The starting design is a 69-residue helical minibinder set against the copper chaperone PCu(A)C from Paracoccaceae.

Target sequence: MKQRSLISAAAAMVVLGAAATQAQEASAPGLEISGGFFRAAPMAGGNGAGFVTIHSTGPADVLLAFSTPACERPELHTHLNEDGIMKMRQVPSIEVPAGGNAVLQPGGLHLMCIGLTAKLAMGDLVPVTLEFQNAGKVEVNLPVKGPGAMN

Starting binder sequence: MEKEILKILKDWKKKHPKRYKNAKKALKEFGEEEFYNADPDGDYFGEFEFTKEEQKKAVKIFRKMIDEE

Here is the predicted structure of the unmutated complex.
């Protein structure tokens, strides 16, 4: 049973060692998480917007929620543009197509934080837990980028 | 339209002073362009159903409102 300790050490090393270098990527069986960030935000108690791309290498899955110590009320949101009117709407979940992508990007689907616990400054890392229906919990560190960042 | 937007923002200040303070700090710290680019994703004026043109005008009205405080 030599492989069990290797998996535990790898997970611990990702938490301990990757905090300085591995800011945007994570994986779980069948999922690849990339391209993620939060925008800078000027104060605690305000809102935050986060973005990420989720790729399934196999079966479909569903993003149900996210959590982070940086946020009091994490929600999944979409932005709709209907006849020139910009609308924001909470959604209960985000589908990840089989062999495809769920893209959370500015002007579309996003991680919405209502009630940041602290200011988000450029260069900070936001630890995020993504909760999937099938894959379970996947942890990723998202860098904080500029206040109007688009990617 | 300017009078209506100003009334919305004044009412918002009264009803949601923490959101108002956050938006004020963001506009002062980041400037109008960065504020405008972030806003459609619900960072500041996201609870209002503004058209693109109304939002652009709202940012300018908000700047003026803050300057007159």
């Amino acid at each position: 049973m030599k492989q069990r300790s290797l998996i535990s050490a790898a997970a611990a090393m990702v938490v301990l060692g990757a905090a300085a270098t591995q800011a945007q990527e994570a994986s779980a069986p069948g999922l690849e998480i990339s391209g993620g960030f939060f925008r800078a935000a000027p104060m605690a108690g305000g809102n935050g917007a986060g973005f990420v791309t989720i790729h399934s290498t196999g079966p479909a899955d569903v993003l149900l929620a996210f959590s982070t110590p940086a946020c009091e009320r994490p929600e999944l949101h979409t932005h709709l543009n209907e006849d020139g009117i910009m609308k924001m709407r909470q959604v209960p979940s985000i589908e990840v197509p089989a062999g495809g992508n769920a893209v959370l990007q500015p002007g579309g689907l996003h991680l919405m934080c209502i009630g940041l616990t602290a200011k988000l400054a450029m260069g900070d890392l936001v630890p995020v837990t993504l909760e999937f229906q099938n894959a379970g919990k996947v942890e990723v560190n998202l860098p904080v980028k500029g206040p109007g960042a688009m990617n | 339209m300017e009078k209506e937007i100003l009334k919305i923002l004044k009412d918002w200040k009264k009803k949601h002073p923490k959101r108002y303070k956050n938006a004020k700090k963001a506009l002062k710290e980041f400037g109008e362009e960065e504020f405008y680019n972030a806003d459609p994703d619900g960072d500041y004026f996201g609870e209002f159903e503004f058209t693109k043109e109304e939002q652009k005008k709202a940012v300018k009205i908000f700047r003026k409102m803050i300057d007159e405080e």

The binder's second helix lies along a target loop running from Ala40 to Gly46. Its third helix meets the target's Pro147 and Gly148 and reaches the strand carrying Arg39, while residues farther along the binder rest on the target's Met86 and Lys87. All structures and binding effects here are model predictions, and experiments might show otherwise. Each candidate is made from the best design so far, the incumbent, and compared with it.

After swapping binder glutamate 29 to tyrosine, is binding more or less avid? Far less avid, the model predicts. Glu29, on the second helix, forms a salt bridge with the target's Lys119, and the candidate has no reliable pose. Losing the negative charge is a likely cause, though the bulky ring may also matter.

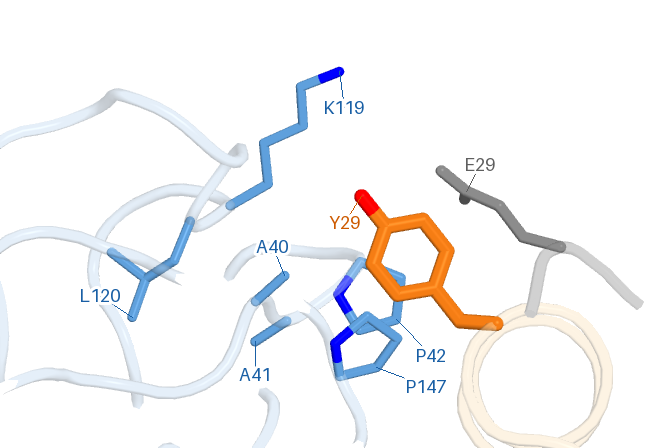
Glutamate 29 to tyrosine near the target's Pro42, Lys119 and Pro147, with the old side chain gray, the new one orange and target residues blue. The close-ups each come from a single predicted structure, whose polar contacts are dashed; the text counts only contacts that most of the models share.

Is the effect of binder glutamine 55 to glycine on affinity positive, negative or null? Negative, by prediction. Gln55, on the fifth helix, rests against the target's Met86, and the model cannot place the candidate with confidence. Glycine removes that side chain and may also loosen the helix.

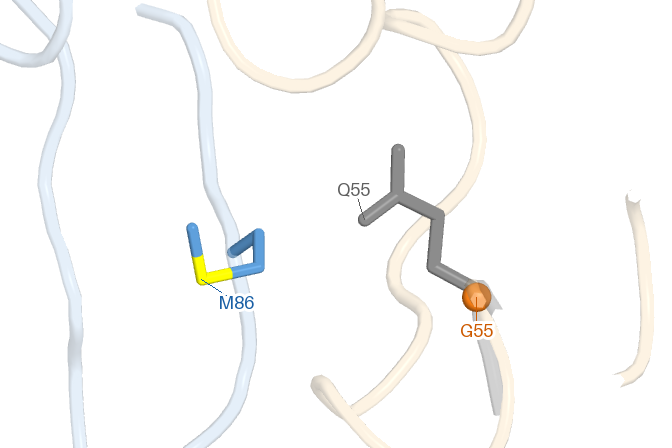
Glutamine 55 to glycine, with the target's Met86.

Would swapping binder glutamate 49 to aspartate hurt the grip on the target? No, binding is expected to hold about steady. This loop residue lies against the target's Lys87, and the shorter acid keeps that contact while adding the target's Ile85. Binder Asp43 loses its salt bridge to the target's Arg39, so gain and loss may cancel. The incumbent stays.

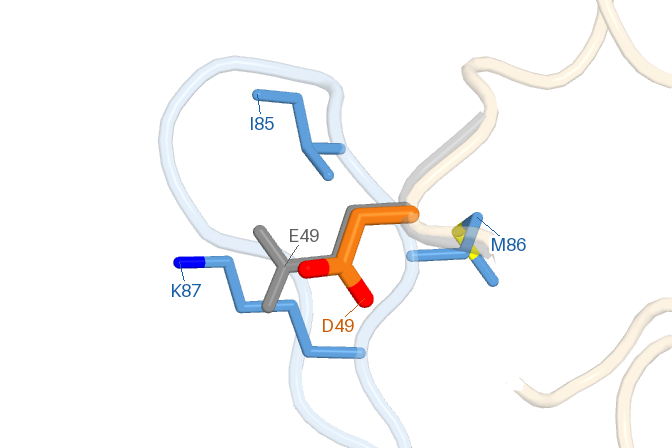
Glutamate 49 to aspartate beside the target's Ile85, Met86 and Lys87.

With binder aspartate 43 changed to glycine, is binding more or less avid? Apparently neither; predicted binding is about the same. The loop gives up its salt bridge to the target's Arg39, and glycine only grazes the target's Asn47. Binder Asn22 also loses touch with the target's Gly46, and binder Ala38 with Arg39. The bridge seems dispensable, perhaps because binder Asp41 pairs with the same arginine. The swap is not kept.

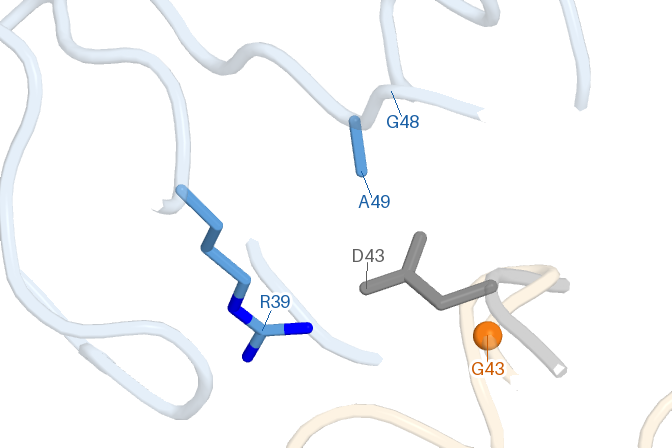
Aspartate 43 to glycine near the target's Arg39, Gly48 and Ala49.

What does binder phenylalanine 30 to isoleucine do to affinity? The computed effect is strongly negative. From the second helix, Phe30 sits against the target's Ala40, Ala41, Pro42 and Pro147, and no dependable pose emerges with isoleucine. A smaller, branched side chain probably cannot cover this nonpolar patch as a flat ring does.

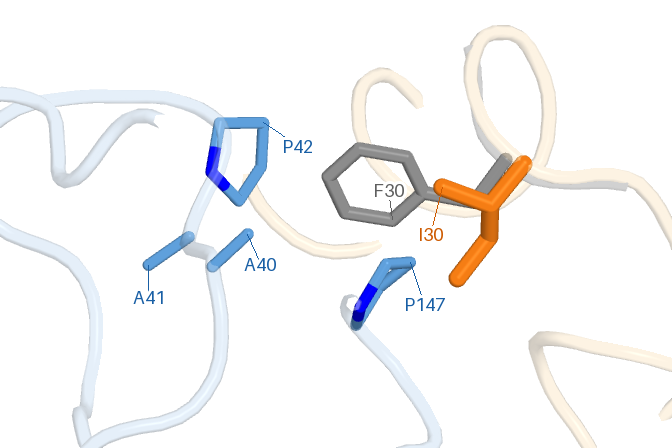
Phenylalanine 30 to isoleucine, laid onto the earlier design's pose, with the target's Ala40, Ala41, Pro42 and Pro147.

Would binder aspartate 41 to phenylalanine hurt the grip? Yes, it is predicted to weaken binding. Asp41, on the third helix, makes a salt bridge with the target's Arg39, touches its Phe51 and Pro106, and forms hydrogen bonds involving its Gly107 and His110. The candidate's placement is uncertain. A large, uncharged ring presumably suits this polar network poorly.

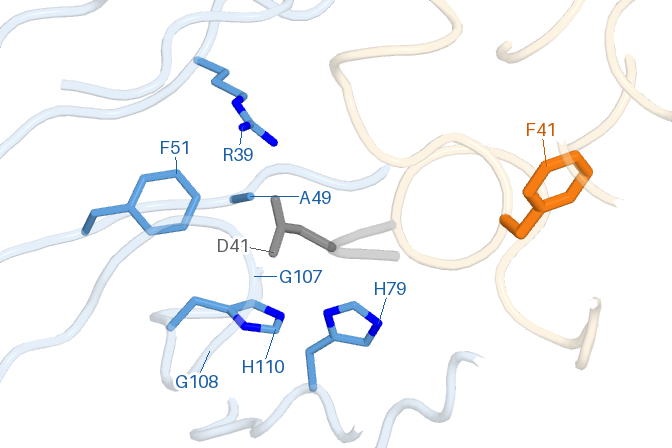
Aspartate 41 to phenylalanine, laid onto the earlier design's pose, among the target's Arg39, Phe51, His79, Gly107 and His110.

After binder asparagine 37 to lysine, is the target bound more or less avidly? More avidly, the model suggests. Asn37, on the third helix, only brushes the target's Arg39 and Gly148, whereas lysine settles against Gly148. Its longer chain plausibly reaches backbone that glycine leaves exposed. This candidate becomes the incumbent.

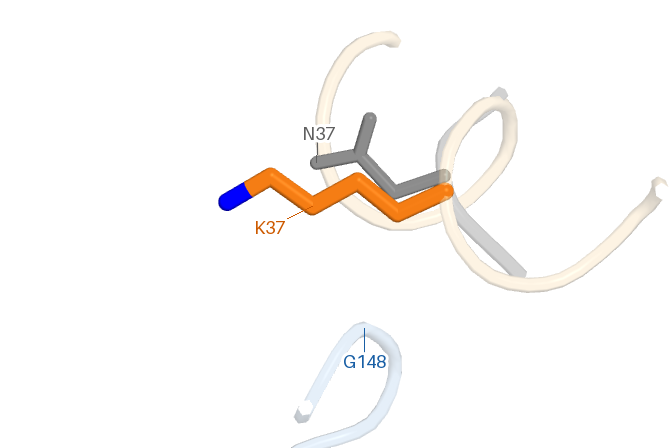
Asparagine 37 to lysine, with the target's Gly148.

Is binder phenylalanine 30 to tryptophan positive, negative or null for affinity? Negative in the model. Tryptophan touches the same target residues, Ala40, Ala41, Pro42 and Pro147, and binder Asn22 gains a contact with Pro42. The contacts do not explain the decline. Taken with isoleucine, it suggests a patch that is particular about shape and size.

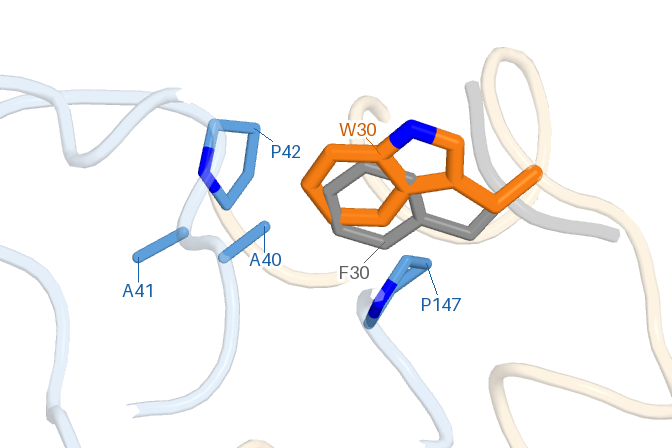
Phenylalanine 30 to tryptophan against the target's Ala40, Ala41, Pro42 and Pro147.

Would binder asparagine 22 to glutamate loosen the hold on the target? Yes, weaker binding is predicted. In the incumbent, Asn22 on the second helix touches the target's Met43. Glutamate keeps this, adds the target's Gly46 and hydrogen-bonds to the backbone of its Asn47. These gains may not repay the cost of partly burying a charge with no positive partner.

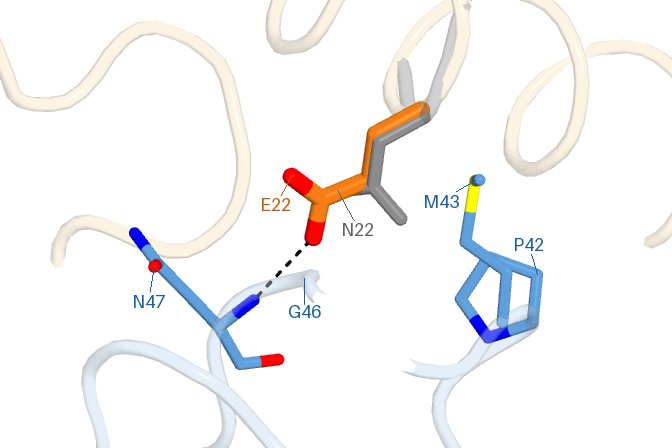
Asparagine 22 to glutamate beside the target's Pro42, Met43, Gly46 and Asn47.

Does binder lysine 18 to phenylalanine make binding more or less avid? More avid, according to the prediction. Lys18, on the second helix, has no lasting contact with the target, but the ring lies on the target's Met43, Gly45 and Gly46. Methionine and bare glycine backbone make a plausible seat for an aromatic group. The gain comes even though binder Ala38 leaves the target's Arg39 and binder Phe50 loses its backbone hydrogen bond to the target's Met86. Phe18 joins Lys37 in the incumbent.

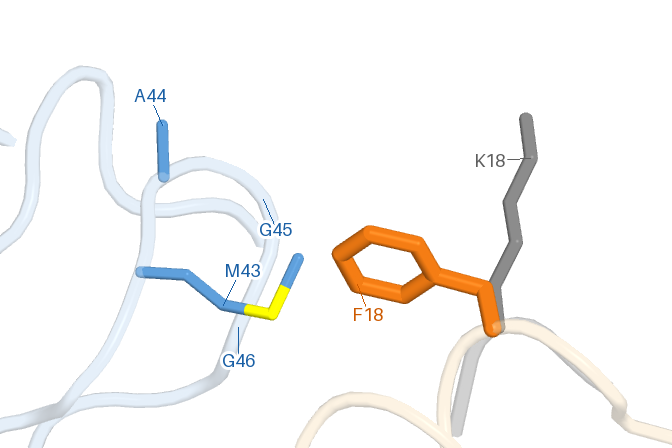
Lysine 18 to phenylalanine along the target's Met43, Ala44, Gly45 and Gly46.

With Phe18 now in the binder, how does its asparagine 22 to glutamate swap affect affinity? The predicted effect is strongly negative. As before, glutamate keeps the target's Met43 and adds Gly46 and a hydrogen bond to the Asn47 backbone. The contacts do not account for the steeper drop, though the neighboring ring might further shield the charge from water.

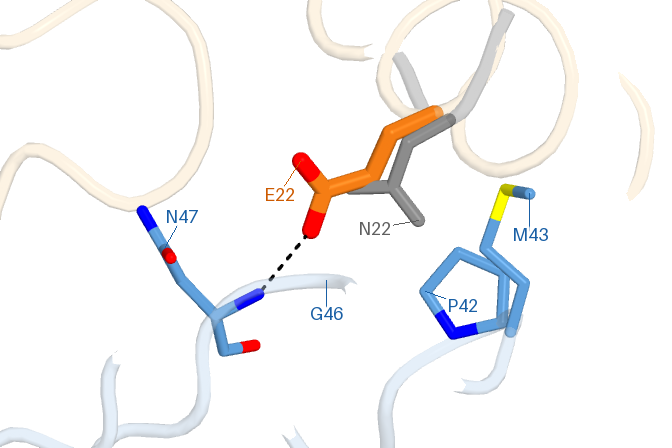
Asparagine 22 to glutamate, with the target's Pro42, Met43, Gly46 and Asn47.

Would binder phenylalanine 18 to arginine hurt the grip? Yes, binding is expected to weaken. Arginine gives up the target's Met43 and Gly46 and only skims Gly45. The contacts that binder Ala38 and Phe50 lost earlier return, and binder Glu34 leans on the target's Gly148, without making up the difference. Like lysine, arginine seems a poor match for this uncharged loop.

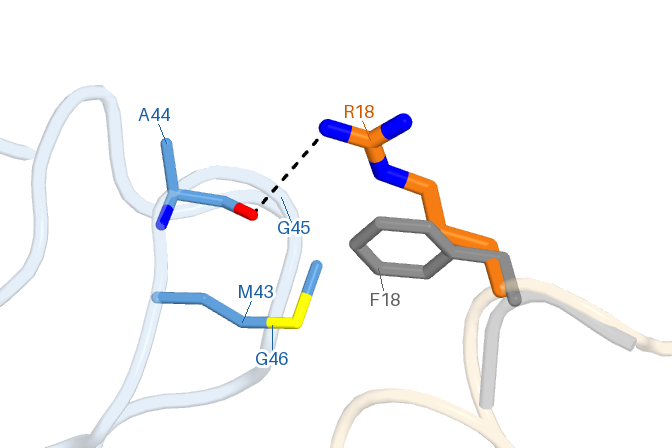
Phenylalanine 18 to arginine near the target's Met43, Ala44, Gly45 and Gly46.

After binder lysine 37 to arginine, is binding more or less avid? Neither, it seems; the prediction hardly moves. Arginine keeps the target's Gly148 and extends to its Met150, while binder Pro40 and Thr51 pick up the target's Met86 and Gly84, respectively. Either long, basic side chain appears to serve, and the incumbent retains lysine.

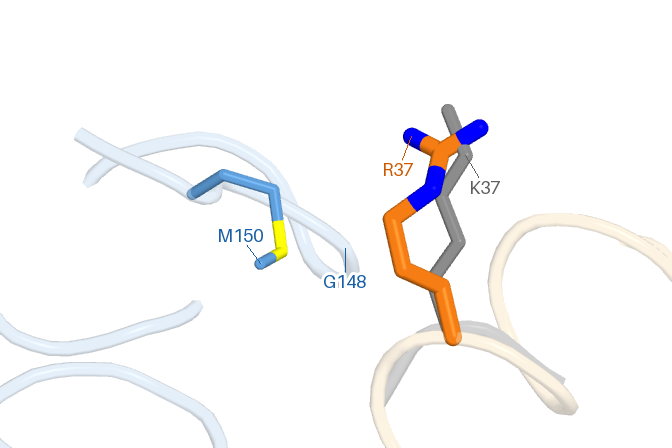
Lysine 37 to arginine beside the target's Gly148 and Met150.

Is the effect of binder lysine 25 to isoleucine positive, negative or null? Negative for predicted affinity. Lys25 stretches from the second helix across the target's Pro42 and Met43, while isoleucine reaches only Pro42. Length probably matters more here than added hydrophobicity.

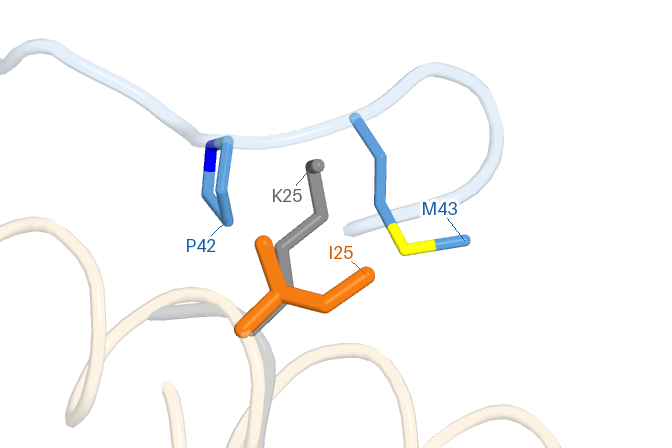
Lysine 25 to isoleucine, with the target's Pro42 and Met43.

Would binder alanine 38 to serine hurt the grip? No, it is predicted to improve it. In the incumbent, Ala38 on the third helix makes only glancing contact with the target's Arg39, Pro147 and Gly148. Serine nestles against Pro147 and hydrogen-bonds to its backbone, so the hydroxyl seems to supply a polar partner with little extra bulk. The incumbent now carries Phe18, Lys37 and Ser38.

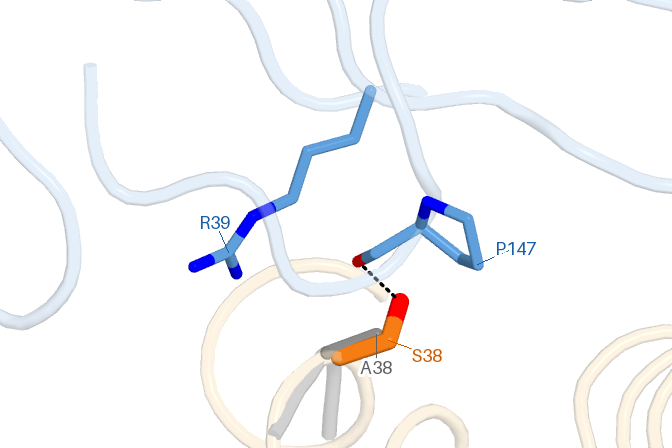
Alanine 38 to serine near the target's Arg39 and Pro147.

With binder isoleucine 8 swapped to leucine, is binding more or less avid? Apparently neither, as computed. This first-helix position makes no sustained target contact with either side chain, although binder Tyr44 now rests on the target's Pro42. A conservative swap away from the interface would be expected to matter little, and it is not carried forward.

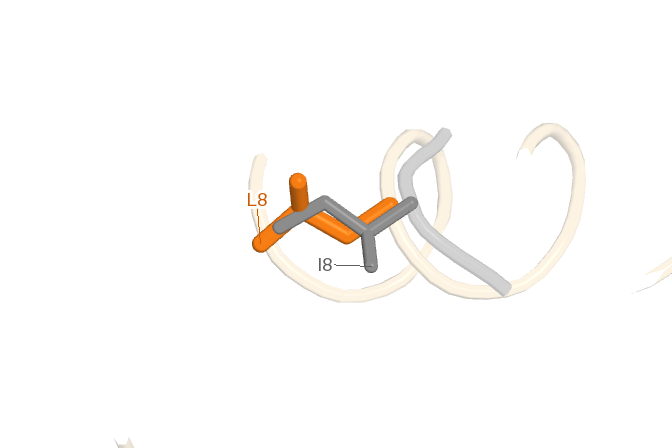
Isoleucine 8 to leucine, with no target residue close enough to draw.

Now that the binder has Ser38, what does its phenylalanine 30 to tryptophan swap do to affinity? The modelled effect is negative. Tryptophan keeps the target's Ala41, Pro42 and Pro147 and adds Ala40, but binder Ser38 loses its hydrogen bond to Pro147. The larger ring may disturb the local fit. That lost bond is unlikely to be the whole reason, since tryptophan also fared worse before serine arrived.

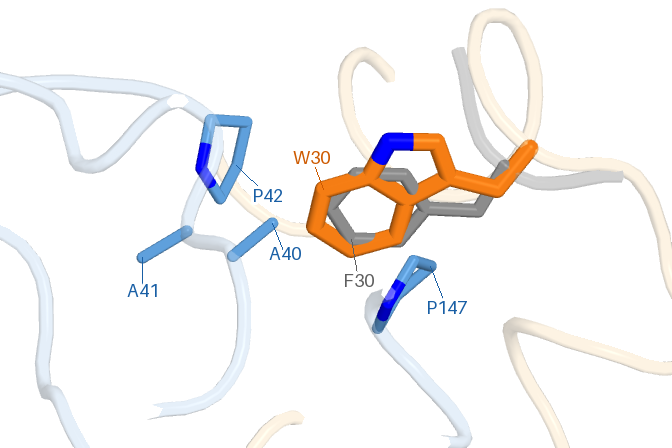
Phenylalanine 30 to tryptophan, with the target's Ala40, Ala41, Pro42 and Pro147.

Would binder tyrosine 44 to leucine hurt the grip? Yes, it is predicted to weaken binding greatly. Tyr44, on the fourth helix, only just meets the target's Pro42, yet the model finds no convincing pose with leucine. So light a contact does not explain the loss; the ring may instead brace the binder's own fold.

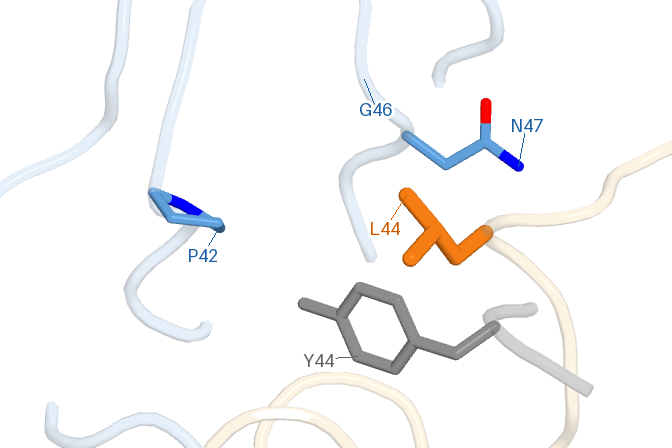
Tyrosine 44 to leucine near the target's Pro42, Gly46 and Asn47.

The best design overall combines asparagine 37 to lysine, lysine 18 to phenylalanine and alanine 38 to serine. It is predicted to bind far better than the start, with a confidently modelled interface.

Final binder sequence: MEKEILKILKDWKKKHPFRYKNAKKALKEFGEEEFYKSDPDGDYFGEFEFTKEEQKKAVKIFRKMIDEE

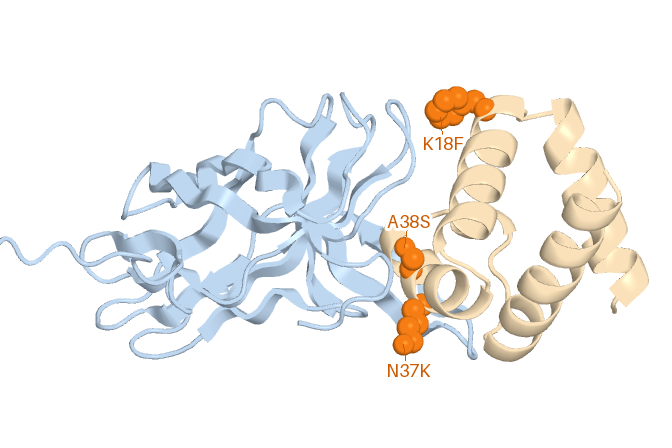
The whole final complex, with the target pale blue, the binder pale orange and the side chains that differ from the start as orange spheres.

The predictions favor a binder that closely covers the target's loop from Ala40 to Gly46 and the adjoining Pro147 and Gly148. On the binder's second helix, that means phenylalanine at 18 over the target's Met43, Gly45 and Gly46, neutral asparagine at 22, a long lysine at 25, and phenylalanine at 30 against the target's Pro42 and Pro147. On the third helix, they favor lysine or arginine at 37 against the target's Gly148 and a small hydroxyl at 38 for its Pro147 backbone. Two binder acids are worth keeping, Glu29 for the target's Lys119 and Asp41 for its Arg39. So are binder Tyr44 and Gln55, although neither shows a contact in the final interface. Binder positions 8, 43 and 49 tolerate the swaps tried.

The same predictions argue against a basic residue at binder position 18, glutamate at 22, isoleucine at 25, isoleucine or tryptophan at 30, and aromatic rings in place of the acids at 29 and 41. Extra contacts alone do not assure better predicted binding: the target appears to reward side chains whose shape and charge suit the surface they meet.